User: What surface does this 69-residue minibinder cover on the tRNA threonylcarbamoyladenosine biosynthesis protein TsaE from Calditerrivibrio nitroreducens?

Target: MNYNISSIDGLKSFISSHLELFKSKKILLFGELGAGKTTFVKILGELLGFKNISSPTFTIMNRYFNGDDIFIHLDLYRLTSLNELENIGFFDYIDTNYTIAVEWADRFNLKDMLDEYTLVELKKIDNDDRVVKINLKGE

Starting binder: SFFARFLARLGREIARGEADAEKSKTILRGHIVILGQRRQAARGRDPPAFAELARLIRIAQRDVEILSQ

Structure prediction before any mutation:
Amino acid sequence: MNYNISSIDGLKSFISSHLELFKSKKILLFGELGAGKTTFVKILGELLGFKNISSPTFTIMNRYFNGDDIFIHLDLYRLTSLNELENIGFFDYIDTNYTIAVEWADRFNLKDMLDEYTLVELKKIDNDDRVVKINLKGE
Amino acid sequence: SFFARFLARLGREIARGEADAEKSKTILRGHIVILGQRRQAARGRDPPAFAELARLIRIAQRDVEILSQ
């Protein structure tokens, strides 16, 4: 499914009206640098009630808490091995019902390991224009 | 566990001739390292976990062998 998004408010409206595709899902984000992956995750996390969301490019994984609810935000850009994912607890978090957003998720054949995910591909068309492509796996 | 579910699914893909051999072997080799580390941590402390991890490692190693033929 492809969606044309022309603004940050448009992206917010898109995510808000399709929240069932993302809440409690393993969200795999694909796209070039500057395509809006981190912005997407920040908007999603805020819509889910989490605050102070920041890029995990250098921290690898950020965890956010809202009462008993947990939001996990990862960026695989800097990782060089699957063992590094193990060291941060990824394979245990993936068995939970937490919302987990993974930037640079085309690394390590991650989509081939998972039974269920929402794949989000962001493609920059113009300064503020994006195409958001959604592919679902699993039930 | 995640690893058990992955191995079950890959086993079905191998049986159907649908598995990508090189991609699957790359994943399996990484899993074998991780499972080995977890098995060592369970050694002498959690016998059921140790046994289960040993079983998963044997399955993963066999799958690498099959995919290498």

Advisor: It covers a hydrophobic patch of helix and loop formed by the target's Leu82, Phe91, Ile94 and Met113, bordered by the acidic Glu86, Asp92, Asp95, Asp112 and Asp115. The binder's first helix presents Phe2, Phe3 and Phe6, and its second adds Ile27 and Ile34. Its Arg5, Arg9, Lys23 and Arg38 form salt bridges with the border. All structures and binding effects here are computed, with no experimental measurements behind them.

User: What happens with S1Y, Q37S and R38Y together?

Advisor: This mutant is predicted to bind far worse than the start. Binder Ser1 and Gln37 only graze the target, whereas Arg38 pairs with target Glu86 and Asp92. Losing that charge is a plausible cause, but the mutant has no reliable pose and the substitutions cannot be separated.

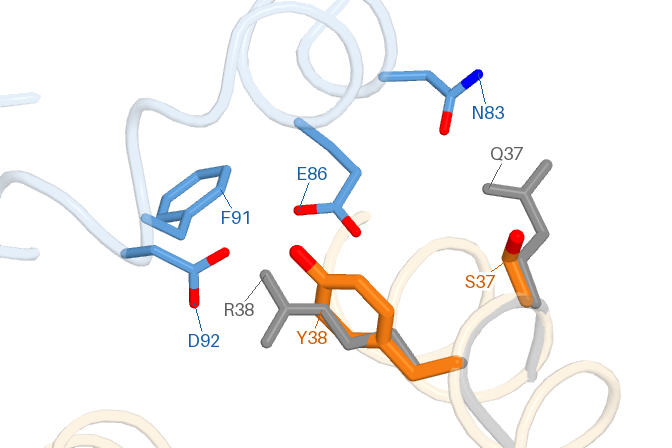
R38Y and Q37S are overlaid on the earlier pose, with old side chains gray, new ones orange, and target Asn83, Glu86, Phe91 and Asp92 blue. Throughout, dashed lines are the polar contacts of just the one model drawn; the text follows the consensus of the predictions, so the two can differ.

User: What about F2W?

Advisor: It is predicted to weaken binding greatly. Binder Phe2 rests against target Phe91, Ile94 and Met113 and makes a backbone hydrogen bond to Asp95. The larger ring may fit poorly in these surroundings, though its placement is too uncertain to tell.

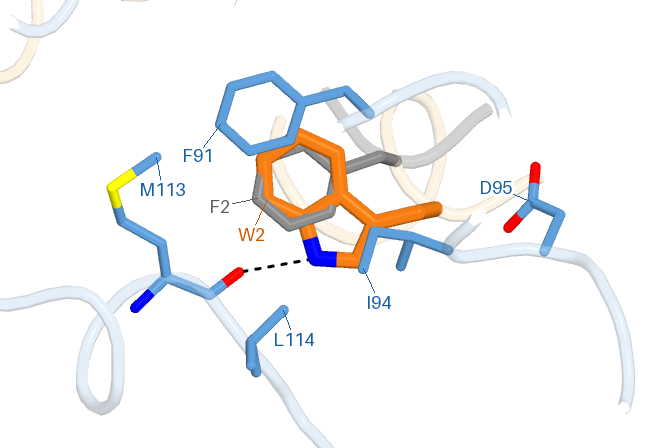
F2W is shown beside target Phe91, Ile94, Asp95 and Met113.

User: And F2W combined with R5K and H31F?

Advisor: This is a better predicted binder and becomes the current lead, carrying all three substitutions forward. Binder Trp2 keeps the old contacts and also lies against target Asp95 and Leu114. Binder Lys5 retains the salt bridge to target Asp95, although positions 5 and 9 both lose theirs to Asp115. On the second helix, His31 only brushed the target, while Phe31 settles against its Leu82, Phe91 and Met113.

Since F2W alone fares badly, its effect evidently depends on its companions. Fuller hydrophobic coverage by Phe31 is a reasonable explanation, but R5K may contribute too.

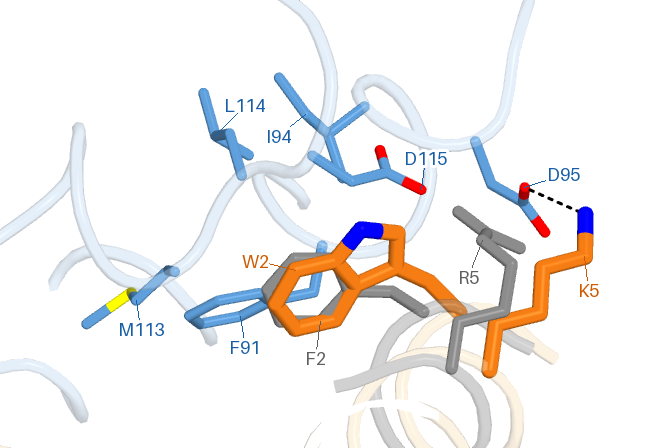
F2W and R5K appear with target Phe91, Asp95, Met113, Leu114 and Asp115.

User: How does F3N compare with the current lead?

Advisor: It is predicted to diminish binding sharply. Binder Phe3 leans on target Phe91, and a small polar asparagine probably cannot replace that contact between aromatic rings. The mutant cannot be placed on the target with confidence.

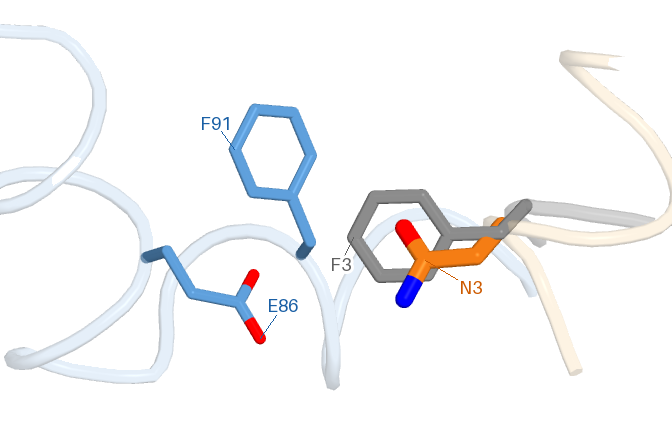
F3N is shown near target Glu86 and Phe91.

User: What does K23L do?

Advisor: Predicted binding is about the same, so the lead stays. On the binder's second helix, Lys23 forms a salt bridge with target Asp112, whereas leucine nestles against Asn109 and Asp112. The added packing may offset the lost charge pair.

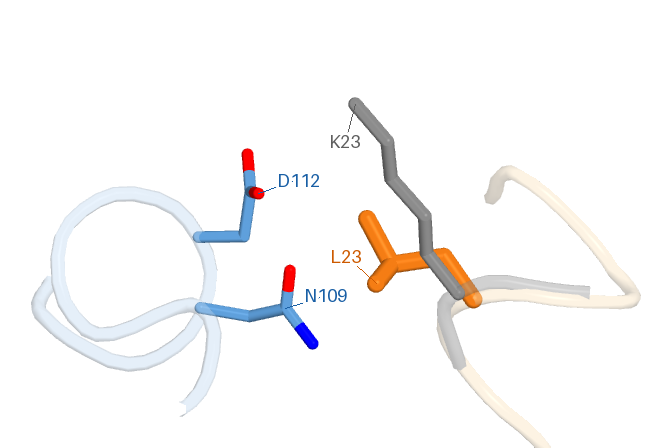
K23L appears beside target Asn109 and Asp112.

User: And P47E?

Advisor: It leaves predicted binding essentially unchanged. Position 47 lies in the binder's third helix, where neither proline nor glutamate keeps up any contact with the target.

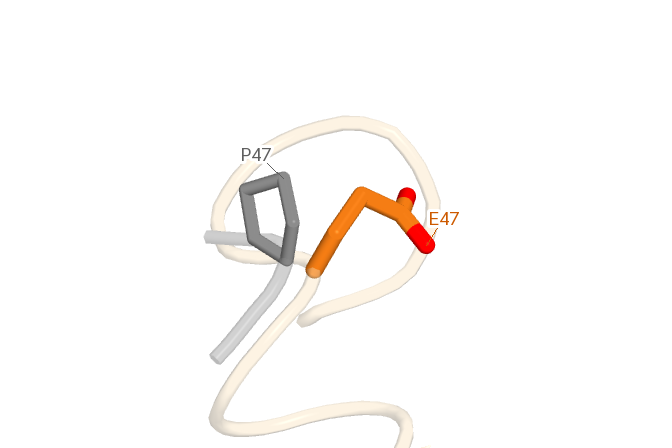
P47E is shown with no target residue close enough to draw.

User: What comes of R9K, I27D and F31I?

Advisor: The mutant is a poorer predicted binder. Binder Lys9 gains a salt bridge to target Asp115 but loses arginine's hydrogen bond to the Met113 backbone. Binder Asp27 hydrogen-bonds to target Asn109, replacing isoleucine's packing on Asn109 and Met113. Binder Ile31 merely skims target Met113, giving up Leu82 and Phe91. The binder's Trp2 also trades its packing on target Asp95 and Leu114 for a hydrogen bond to the Met113 backbone. The new polar contacts seem not to repay the lost packing, though no single substitution can be blamed.

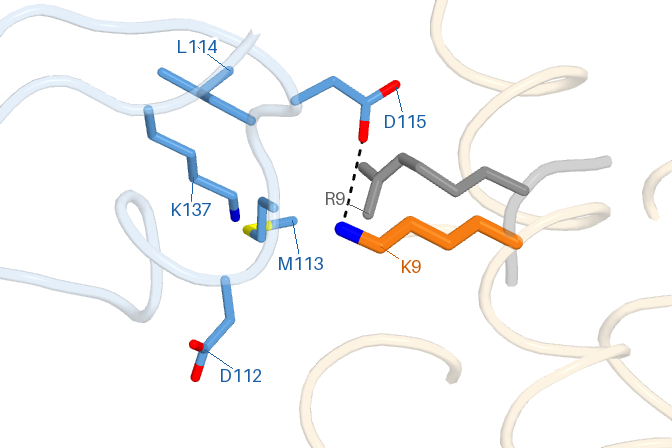
R9K is drawn with target Asp112, Met113, Asp115 and Lys137.

User: How about W2V, R9V and R38P?

Advisor: Together they are predicted to weaken binding severely, and no dependable pose emerges. Valine is probably too short to reproduce binder Trp2's broad packing, and its side chain cannot make Arg9's hydrogen bond. Proline at position 38 removes the charge that pairs with target Glu86 and Asp92 and may distort the second helix. Any of these could matter.

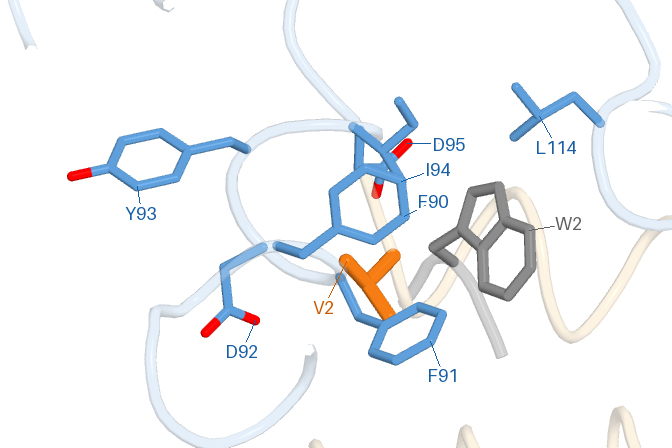
W2V is overlaid on the earlier pose near target Phe91, Ile94, Asp95 and Leu114.

User: What about R9A, K23M and F31K?

Advisor: This is a far poorer predicted binder, with no trustworthy placement. The new side chains cannot supply binder Arg9's hydrogen bond to target Met113 or Lys23's salt bridge to target Asp112. F31K would also put a charge against the hydrophobic patch, which is probably costly, although this mutant does not isolate it.

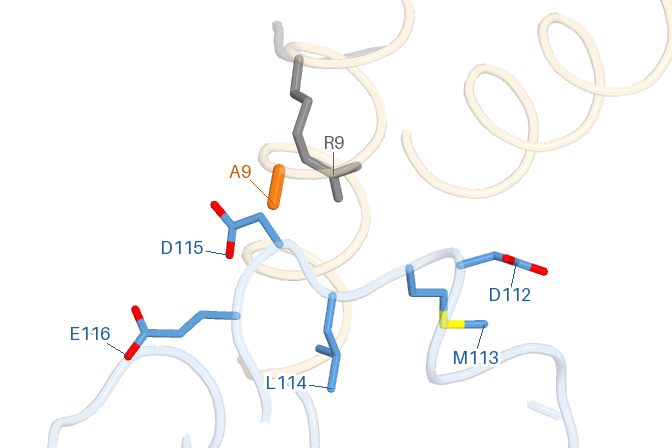
R9A is overlaid on the earlier pose near target Asp112, Met113, Leu114 and Asp115.

User: What does A21P do?

Advisor: Predicted binding hardly moves. Neither residue at this position in the binder's second helix holds a contact with the target. Proline often disrupts helices, but no penalty is evident here.

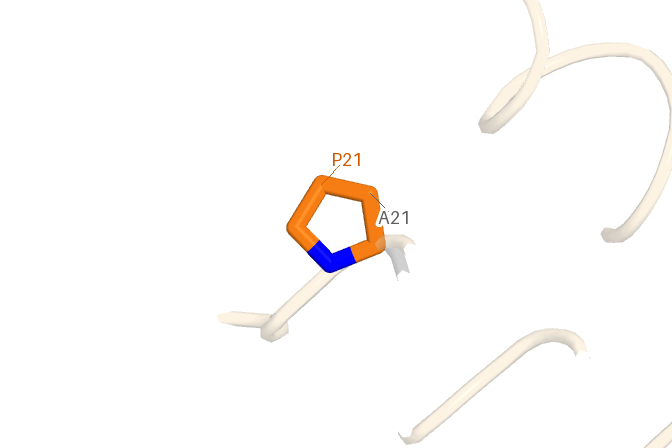
A21P is shown without target residues, as none lies close enough.

User: And F3Y?

Advisor: It is predicted to bind much worse. Tyrosine adds only a hydroxyl to the binder ring that meets target Phe91, yet the pose becomes uncertain. The hydroxyl may lack room or a hydrogen-bond partner. Taken with F3N, this suggests that the site prefers a wholly nonpolar side chain.

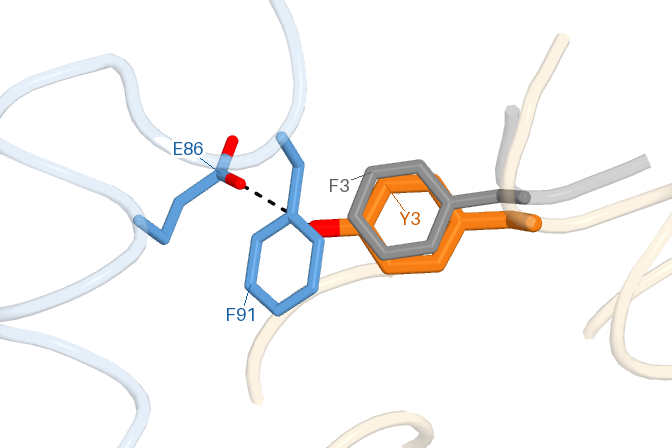
F3Y appears near target Glu86 and Phe91.

User: How does T26S fare?

Advisor: It is predicted to bind about as well as the current lead, which stays. Binder Thr26 has no lasting target contact, and serine only brushes target Asn109. Binder Trp2 loses its contact with target Leu114 at no apparent cost.

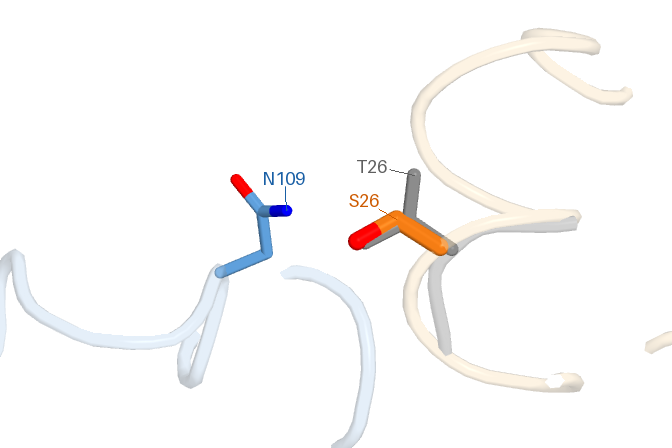
T26S is shown beside target Asn109.

User: What about K23M alone?

Advisor: There is little change in predicted binding. Binder Met23 lies against target Asp112 in place of lysine's salt bridge. As with leucine, the charge appears dispensable, which points toward R9A, F31K or the combination as the trouble in the earlier mutant containing K23M.

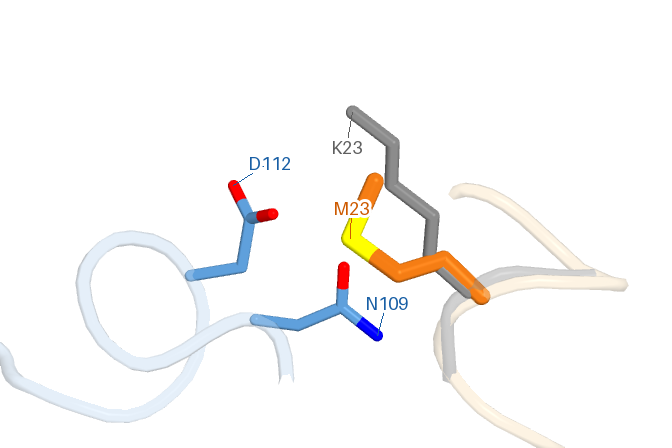
K23M is drawn with target Asn109 and Asp112.

User: What happens with R9K, F31V and I34T?

Advisor: They are predicted to diminish binding greatly, leaving no reliable pose. In the current lead, binder Phe31 and Ile34 together cover target Leu82, Glu86, Phe91 and Met113. A smaller valine and a more polar threonine would probably leave gaps, while lysine may lose binder Arg9's hydrogen bond. Both mutants with a smaller hydrophobic residue at position 31 also carry R9K, so those effects remain entangled.

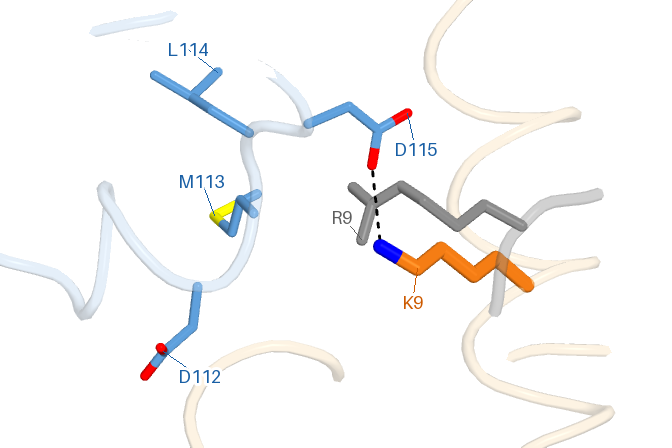
R9K appears with target Asp112, Met113, Leu114 and Asp115.

User: And I27W?

Advisor: It is predicted to boost binding greatly, and this mutant becomes the current lead. Binder Ile27 sits against Asn109 and Met113 of the target. Tryptophan keeps those contacts, reaches Asp112 and hydrogen-bonds to the backbone of target Phe108. Binder Lys23 also regains a contact with target Asn109 that it had at the start. The indole probably suits this site because it combines a broad packing face with an NH that can donate to a backbone carbonyl.

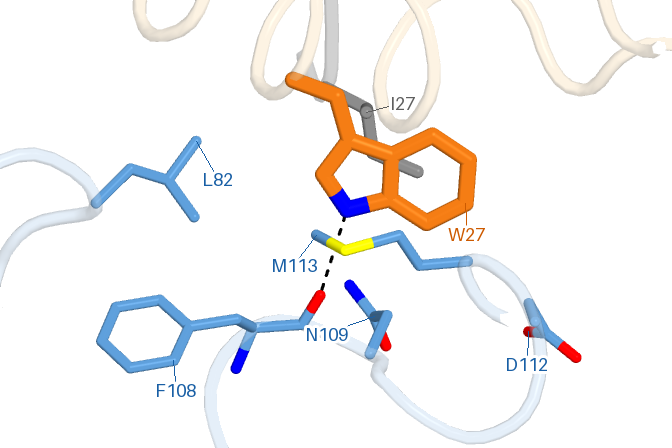
I27W is shown among target Leu82, Phe108, Asn109, Asp112 and Met113.

User: What does K23L do alongside Trp27?

Advisor: Predicted binding is again about level, so Lys23 stays. Binder Leu23 keeps the contact with target Asn109 but loses both the packing and the salt bridge with Asp112. That pairing seems to add little in either background.

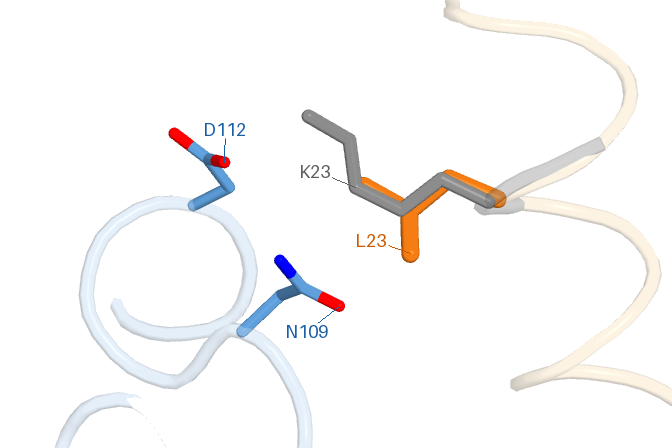
K23L is drawn near target Asn109 and Asp112.

User: How about W2Y?

Advisor: This mutant is predicted to bind worse. Binder Tyr2 still meets target Phe91, Ile94 and Met113 and keeps the backbone hydrogen bond to Asp95, but no longer packs against Asp95 or Leu114. It gains a hydrogen bond to the target's Met113 backbone, and binder Arg9 gains one to that of Asp112. In this background, tryptophan's larger surface appears to be worth more than those bonds.

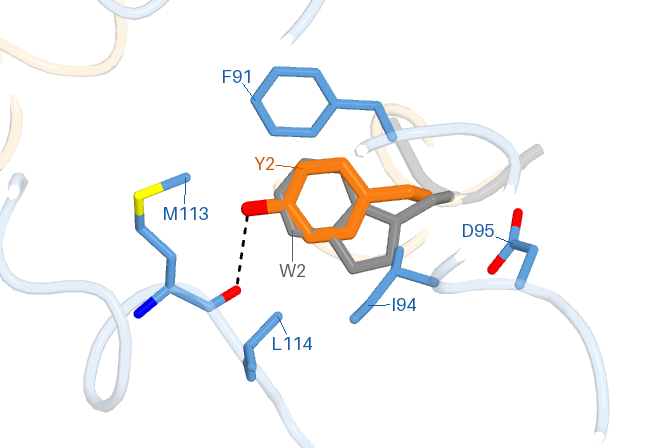
W2Y appears with target Phe91, Ile94, Asp95, Met113 and Leu114.

User: What about F6Y, T26D and R58E?

Advisor: Predicted binding is much the same, and the current lead stays. Binder Phe6 rests on target Met113, which tyrosine only grazes. Binder Asp26 loses threonine's faint touch on target Leu82, and position 58, in the third helix, has no persistent contact either way. Binder Lys23 and Ile34 also slip off target Asn109 and Asn83, respectively. These losses appear tolerable, although opposing effects could be cancelling.

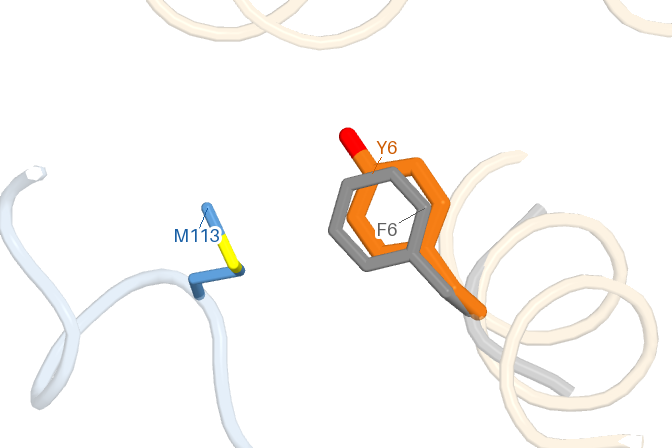
F6Y is shown beside target Met113.

User: Which design is best overall, and what does this target want from a binder?

Advisor: The best carries F2W, R5K, I27W and H31F. It is predicted to bind far better than the start, with a confidently modelled interface.

Final binder: SWFAKFLARLGREIARGEADAEKSKTWLRGFIVILGQRRQAARGRDPPAFAELARLIRIAQRDVEILSQ

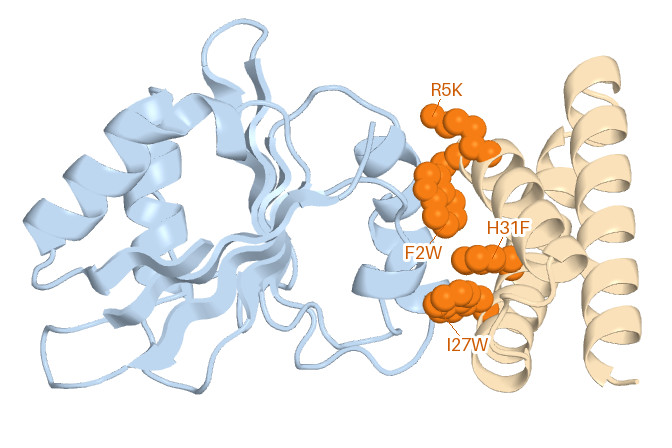
The whole final complex shows the target in pale blue and the binder in pale orange, with side chains that differ from the start as orange spheres.

The predictions favor broad aromatic coverage of the target's patch around Phe91 and Met113. The clearest gain is binder Trp27, which combines packing with a hydrogen bond to the target backbone. Binder position 3 favors phenylalanine over both asparagine and tyrosine. Position 2 favors tryptophan over tyrosine when Lys5 and Phe31 are present, although F2W alone is predicted to weaken binding greatly. Binder Phe31 and Ile34 extend the coverage to target Leu82, with support that comes only from combined substitutions.

Around the acidic border, the favored design keeps binder Lys5 and Arg38 for salt bridges and Arg9 for a hydrogen bond to the target backbone, though none is varied alone. Binder position 23 accepts leucine or methionine, and the substitutions tried at 6, 21, 26, 47 and 58 make little predicted difference. The predictions disfavor polar groups at position 3 and combinations that shrink the central hydrophobic side chains or give them a charge, even where new hydrogen bonds form in exchange.